Mutations in a minibinder against a Pseudomonas syringae peptidoglycan binding-like domain

Target, a peptidoglycan binding-like domain-containing protein from the Pseudomonas syringae group: MLATNLPSVSWFQQQLARLGWSTPQTGELDTATRQVIAAFQMHYRPARFYGEPDTQSAAILQVLNHLK

Starting binder, 94 residues: DAELARALEVAIASFPDGPGRPALIRLTRRAYRRYILGDESISDAELDAEFLALLREHRDRVLSDPAFAGALGFAKEFMQLARRYRERRRRRRQ

Predicted structure:
Amino acid sequence: MLATNLPSVSWFQQQLARLGWSTPQTGELDTATRQVIAAFQMHYRPARFYGEPDTQSAAILQVLNHLK
Amino acid sequence: DAELARALEVAIASFPDGPGRPALIRLTRRAYRRYILGDESISDAELDAEFLALLREHRDRVLSDPAFAGALGFAKEFMQLARRYRERRRRRRQ
Repeated sequence: MLATNLPSVSWFQQQLARLGWSTPQTGELDTATRQVIAAFQMHYRPARFYGEPDTQSAAILQVLNHLK
Repeated sequence: DAELARALEVAIASFPDGPGRPALIRLTRRAYRRYILGDESISDAELDAEFLALLREHRDRVLSDPAFAGALGFAKEFMQLARRYRERRRRRRQ
């Protein structure tokens, strides 16, 4: 399934920015990007916020950006 | 629509195990049916009442389990955005 593949760091940076979660647009998993991913995860999954891209975070981003 | 449905299923699969999970998944899927698929047999009031009943029935878990609270937060936001999304689509048809 398309939503189950892990998208690129660039994709995460773009989708977070679209949703209002500002990141550098570098394509690299830099410290600032990790911090924003962790904050996003803390918002929806407070017990597990590693700051790493994962398929659940990608799916949440896809749903929210599709509907906004 | 198929991409959204698949993404939604991945998101709700991540809801934490335990009391309230089946009801939260059903609520989220019913909201998808109403707002995305256009199932008019489901009303806004019904969905709102189901969400509130979930909060009342599982109050202790909401207060003590951050992962469950986060899943509830996602479901609430999904319902709000999906409702607005359907309203925008309906307005364009006028």

The site centred on the target's C-terminal helix, where Ala59, Ile60, Val63, Leu64 and Leu67 formed a nonpolar surface, and extended to the segment around His43, Tyr44 and Pro46. The starting binder met it with helix 1 (Leu4, Ala7, Leu8, Val10 and Ser14) and helix 4 (Pro66, Phe74, Glu77, Phe78, Leu81, Tyr85 and Arg88). None of these binders was made or assayed, and all structures and binding effects were computed. Each variant was built on, and compared with, the best design up to that point, called the parent sequence.

The G73R variant was predicted to improve binding relative to the starting sequence. Gly73, in helix 4, had made no steady contact with the target. Arginine lay against the target's His43 and Tyr44 and hydrogen-bonded to the His43 backbone. Its long side chain, tipped with hydrogen-bond donors, probably engaged a patch that glycine could not reach. G73R entered the parent sequence.

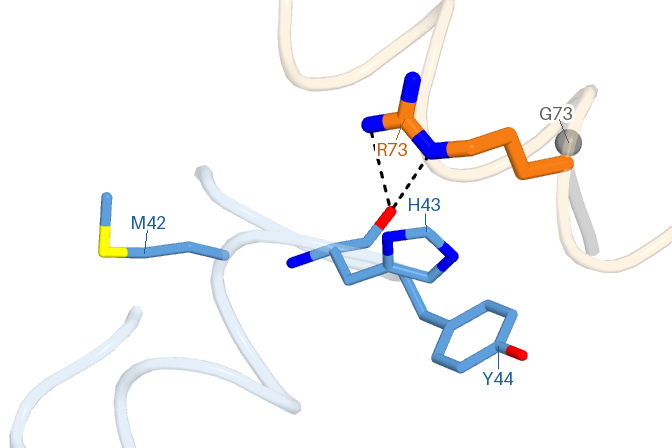
G73R beside target Met42, His43 and Tyr44, with the old side chain in gray, the new one in orange and target residues in blue. Here and below, any dashes link polar atoms that lie close in one sampled model; the text goes by what most predictions agree on, which may be fewer bonds.

Modelling suggested that V10F left affinity lower than before. Val10, in helix 1, had rested on the target's Gln56 and Ala59. Phenylalanine touched target Ala3 instead, and binder Ala7 also lost its contact with Ala59. The ring seemed too bulky for the space that valine had filled, and the mutation was dropped.

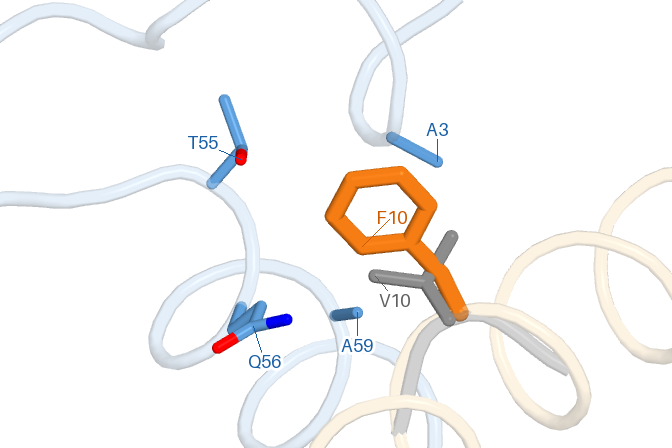
V10F with target Ala3, Thr55, Gln56 and Ala59.

Introducing V10T/G70M/R73T greatly decreased predicted affinity. The variant could not be placed reliably on the target, so its contacts were unknown. It put a hydroxyl at nonpolar position 10, added bulk where Gly70 had only grazed the target's His43, Tyr44 and Pro46, and removed the arginine that reached the His43 backbone. Any of these might have contributed, and none was retained.

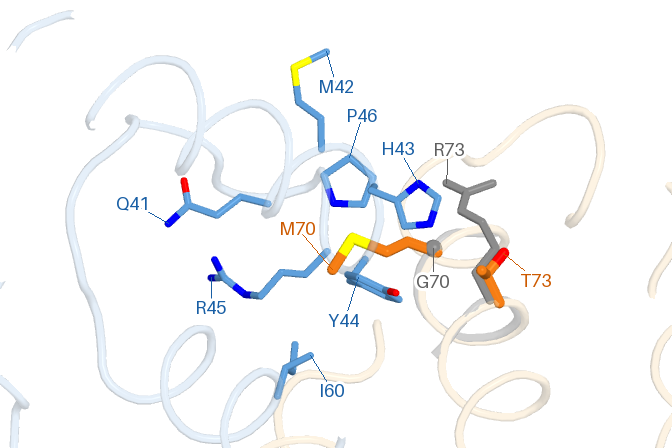
G70M and R73T laid onto the parent's pose, near target Met42, His43, Tyr44 and Pro46.

With F74L, the binder was predicted to hold the target more tightly. Phe74, in helix 4, had contacted the target's Tyr44, Ile60, Val63 and Leu64, and leucine kept all but Val63. In helix 1, binder Ala11 now reached target Ile60, and binder Ser14 reached target Arg45. A smaller hydrophobic side chain may have allowed both helices to settle better against the surface. F74L was carried forward.

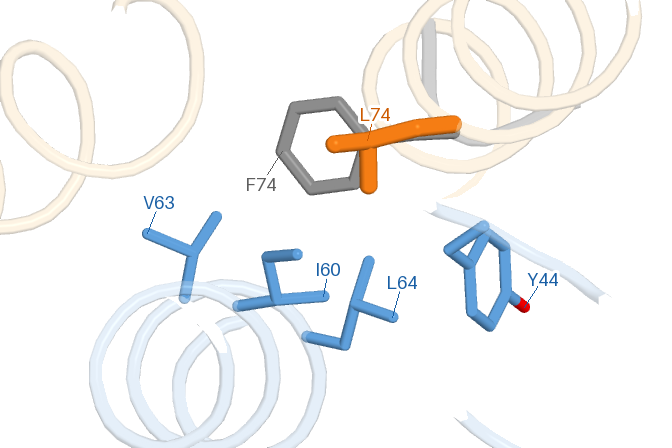
F74L among target Tyr44, Ile60, Val63 and Leu64.

As far as predicted binding went, V10I was neutral. Isoleucine preserved valine's contacts with the target's Gln56 and Ala59 and extended to Thr55. The position evidently tolerated a slightly larger branched side chain, but the added contact brought no clear benefit, and the parent sequence kept Val10.

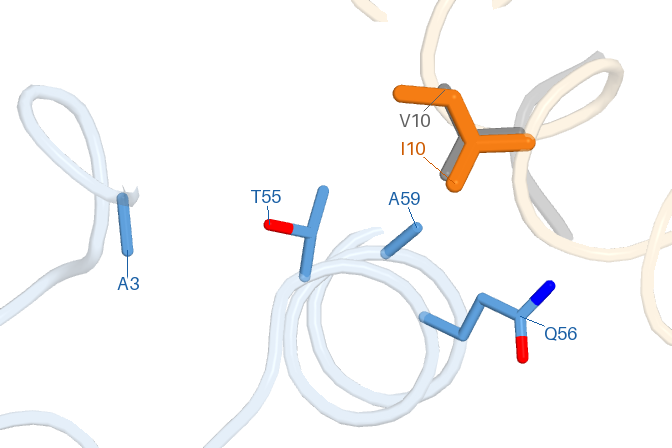
V10I with target Ala3, Thr55, Gln56 and Ala59.

The computed effect of E77K was to improve binding. Glu77, in helix 4, had hydrogen-bonded to target Tyr44 in the starting design, but in the parent it only brushed Tyr44 and Leu64. Lysine packed against both, and binder Arg73 made added contact with Tyr44. No salt bridge appeared, so the gain may have come from lysine's longer hydrocarbon stem lying across these residues. E77K joined the parent sequence.

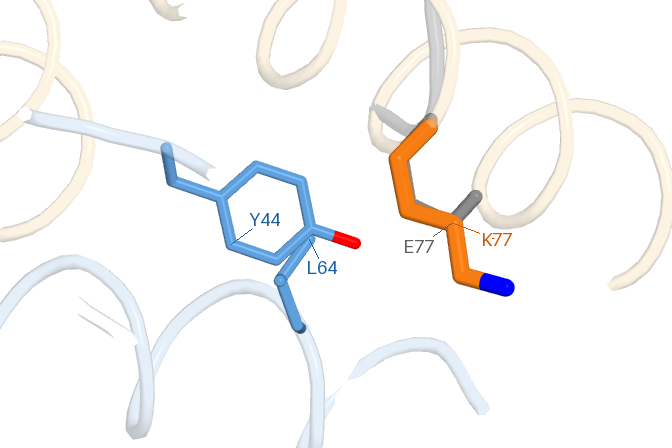
E77K beside target Tyr44 and Leu64.

The calculations indicated that A67D/L74F/Y85R, all in helix 4, left affinity much lower than before. Binder Ala67 had touched target Ala47, whereas aspartate contacted Arg45 and Ala47, hydrogen-bonded to the Ala47 backbone and formed a salt bridge with Arg48. Phe74 regained target Val63, while Arg85 kept target Leu67 but lacked the tyrosine's contact with His66. Elsewhere, binder Pro66 gained contact with target Pro46, but binder Val10, Ala11 and Lys77 lost the target's Gln56, Ile60 and Tyr44, respectively. Undoing F74L probably accounted for part of the decline, although the other mutations were never examined alone. A new salt bridge was not enough to rescue the variant, which was discarded.

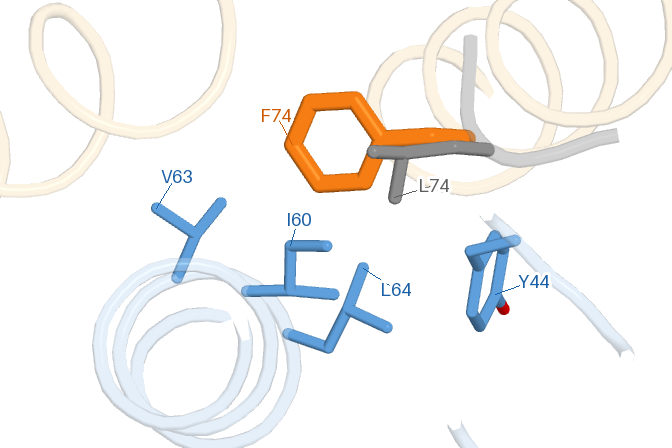
L74F among target Tyr44, Ile60, Val63 and Leu64.

Introducing L81V decreased the binder's computed affinity. Leu81, in helix 4, had spanned the target's Leu64, Leu67 and Lys68, but the shorter valine reached only Leu67. Binder Ile36 picked up a contact with Leu67, apparently without making up the loss. Hydrophobic character alone seemed insufficient here without leucine's reach, and Leu81 stayed.

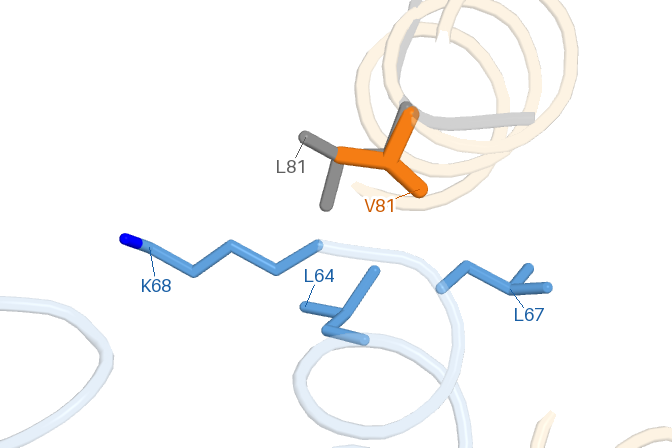
L81V facing target Leu64, Leu67 and Lys68.

The E3D variant was expected to bind much like the parent sequence. Glutamate and aspartate at this helix 1 position both made only glancing contact with target Gln62, although binder Ala7 regained target Ala59. Shortening a peripheral side chain while preserving its charge apparently mattered little, and the mutation was not adopted.

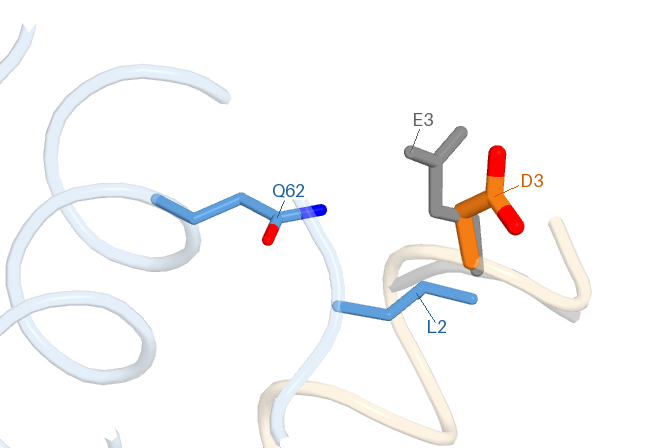
E3D near target Leu2 and Gln62.

For predicted binding, A7N was neutral. Ala7, in helix 1, had rested on target Gln62. Asparagine kept that contact, added a hydrogen bond to Gln62 and touched Ala59, while binder Ala11 lost target Ile60. The changes may have cancelled, or the hydrogen bond may have offered little over those both amides could make with water. The parent sequence was unchanged.

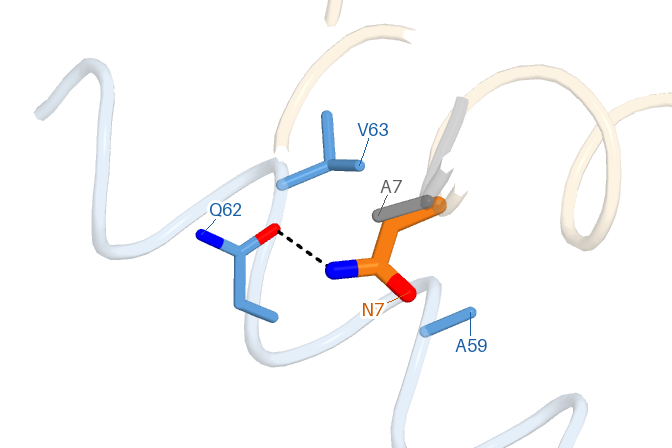
A7N with target Ala59, Gln62 and Val63.

The A13L/L81S/A82E variant was predicted to reduce binding sharply. No dependable bound structure emerged. In the parent, binder Ala13 (helix 1) and Ala82 (helix 4) had only skimmed the target's Gln56 and Leu67, respectively, whereas Leu81 was well engaged. Given the result with valine, a small polar serine at 81 was a plausible cause, though its effect could not be separated from the others. All three mutations were set aside.

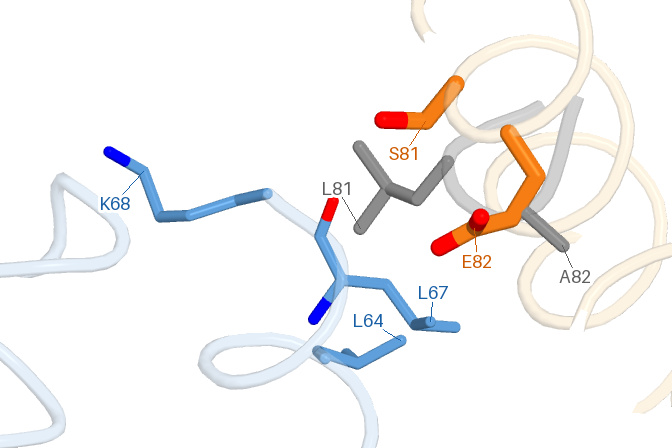
L81S and A82E laid onto the parent's pose, near target Leu64, Leu67 and Lys68.

Modelling suggested that R73Y left affinity far below that of the parent sequence. Tyrosine still lay against target Tyr44 but had neither arginine's packing on His43 nor its hydrogen bond to that residue's backbone. Binder Lys77 also lost target Leu64. A rigid aromatic side chain seemed unable to replace arginine's flexible reach and charged tip, so Arg73 remained.

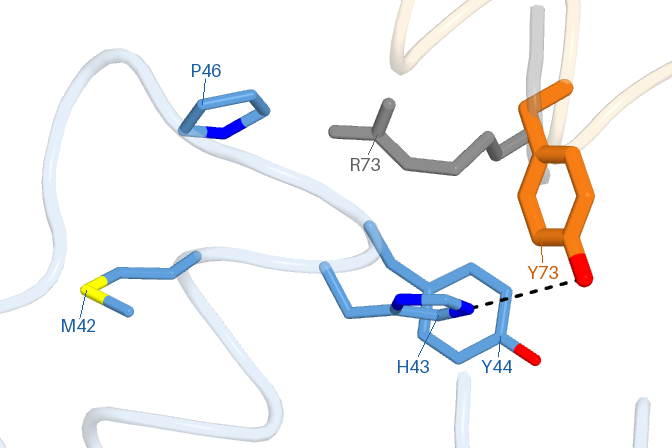
R73Y with target Met42, His43, Tyr44 and Pro46.

Introducing L81K markedly decreased predicted affinity. Lysine still contacted the target's Leu64 and Leu67 but no longer Lys68, and binder Pro66 gained contact with target Pro46. These modest shifts did not explain so large a decline. The likelier cost was a positive charge placed against nonpolar leucines and near the target's own Lys68. The mutation was rejected.

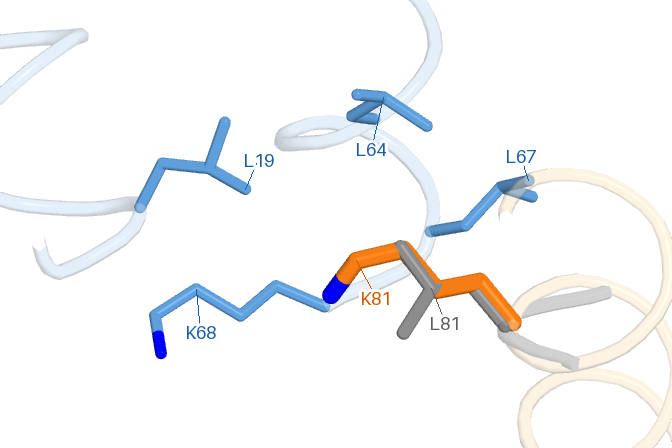
L81K with target Leu19, Leu64, Leu67 and Lys68.

With V10I/I25V/P66F, the binder was computed to bind more tightly. Ile10 kept the target's Gln56 and Ala59 and added Leu2 and Thr55. Position 25, in helix 2, made no steady target contact with either side chain. Phe66, in helix 4, packed against target Pro46, which the proline had only grazed. Binder Ala7 gained target Ala59, and binder Ala11 lost target Ile60. Aromatic rings pack well on proline, and V10I alone had been neutral in an earlier parent, so Phe66 was a plausible contributor, but no variant isolated it. All three mutations entered the parent sequence.

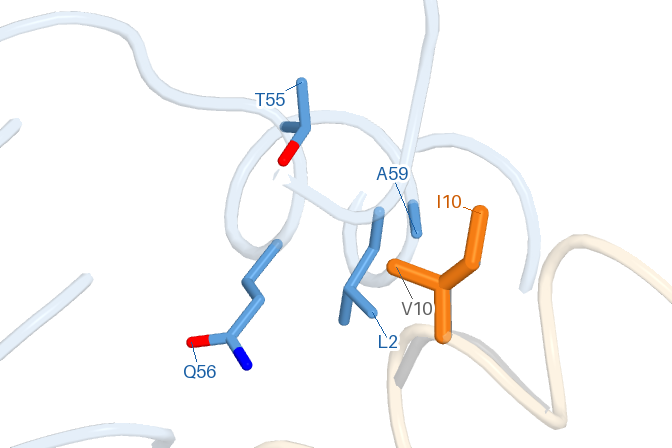
V10I with target Leu2, Thr55, Gln56 and Ala59.

In terms of predicted binding, R73Q was strongly detrimental. In this parent, Arg73 hydrogen-bonded to the backbone of the target's Met42 and His43 and packed on His43 and Tyr44. Glutamine retained only the Tyr44 contact. Although it could donate hydrogen bonds, it was shorter and uncharged, and, as with tyrosine, the missing backbone interaction probably underlay the loss. Arg73 was kept.

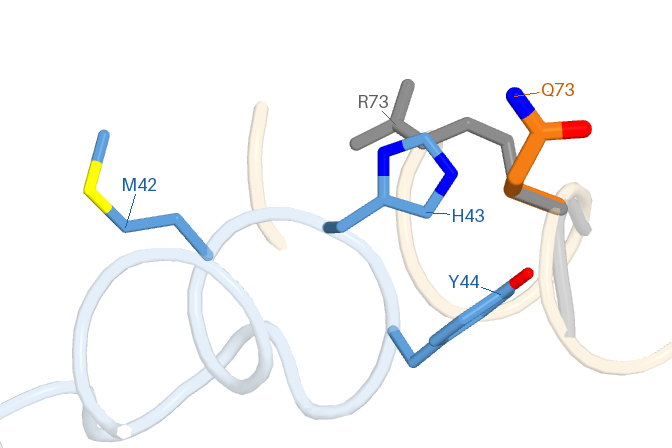
R73Q beside target Met42, His43 and Tyr44.

The modelled effect of A67Q was to reduce binding. Alanine and glutamine at this helix 4 position both touched target Ala47, so the larger polar side chain gained no new partner, while binder Ser14 lost target Gln56. A small shift of the binder was possible, but the contacts gave no clear explanation. The parent sequence retained Ala67.

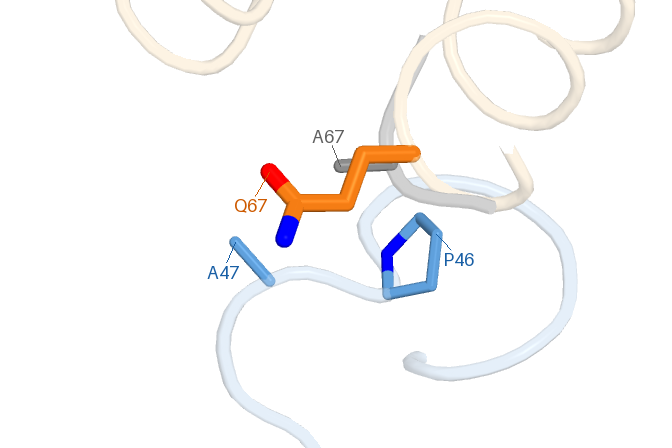
A67Q near target Pro46 and Ala47.

The best design overall carried V10I/I25V/P66F/G73R/F74L/E77K. It was predicted to bind far better than the starting binder, and its interface was modelled with confidence.

Final binder: DAELARALEIAIASFPDGPGRPALVRLTRRAYRRYILGDESISDAELDAEFLALLREHRDRVLSDFAFAGALRLAKKFMQLARRYRERRRRRRQ

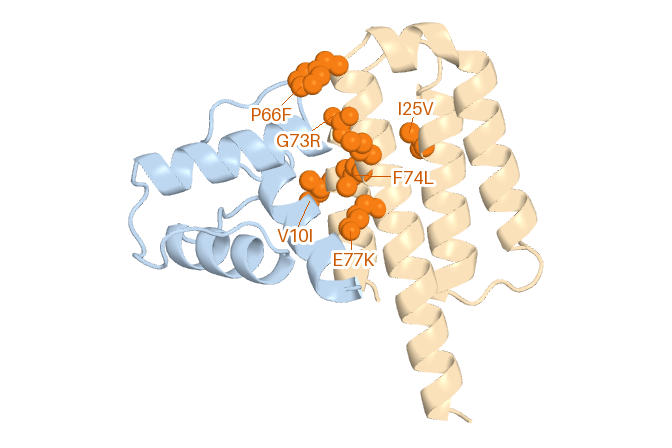
The final complex, with the target in pale blue, the binder in pale orange and side chains that differ from the start as orange spheres.

Overall, the predictions favored well-fitted hydrophobic side chains along the target's C-terminal helix, with backbone hydrogen bonds at either side. On binder helix 4, they favored leucine over phenylalanine at 74, against target Tyr44, Ile60 and Leu64, and leucine at 81, against Leu64 and Leu67. Arginine was preferred at 73, where it reached the Met42 and His43 backbone, and lysine was preferred to glutamate at 77, across Tyr44 and Leu64. Phenylalanine at 66, on target Pro46, was supported only in combination. On helix 1, valine or isoleucine suited position 10, over target Gln56 and Ala59. Binder Leu4, Leu8, Phe78 and Tyr85 covered the target's Val63, His66 and Leu67, and binder Arg88 bonded to the backbone of Leu67 and Lys68, but none of these was varied alone. The predictions argued against phenylalanine at 10, a shorter or charged residue at 81, tyrosine or glutamine in place of Arg73, and glutamine in place of Ala67, and they showed no gain from the polar substitutions tried at 3 and 7.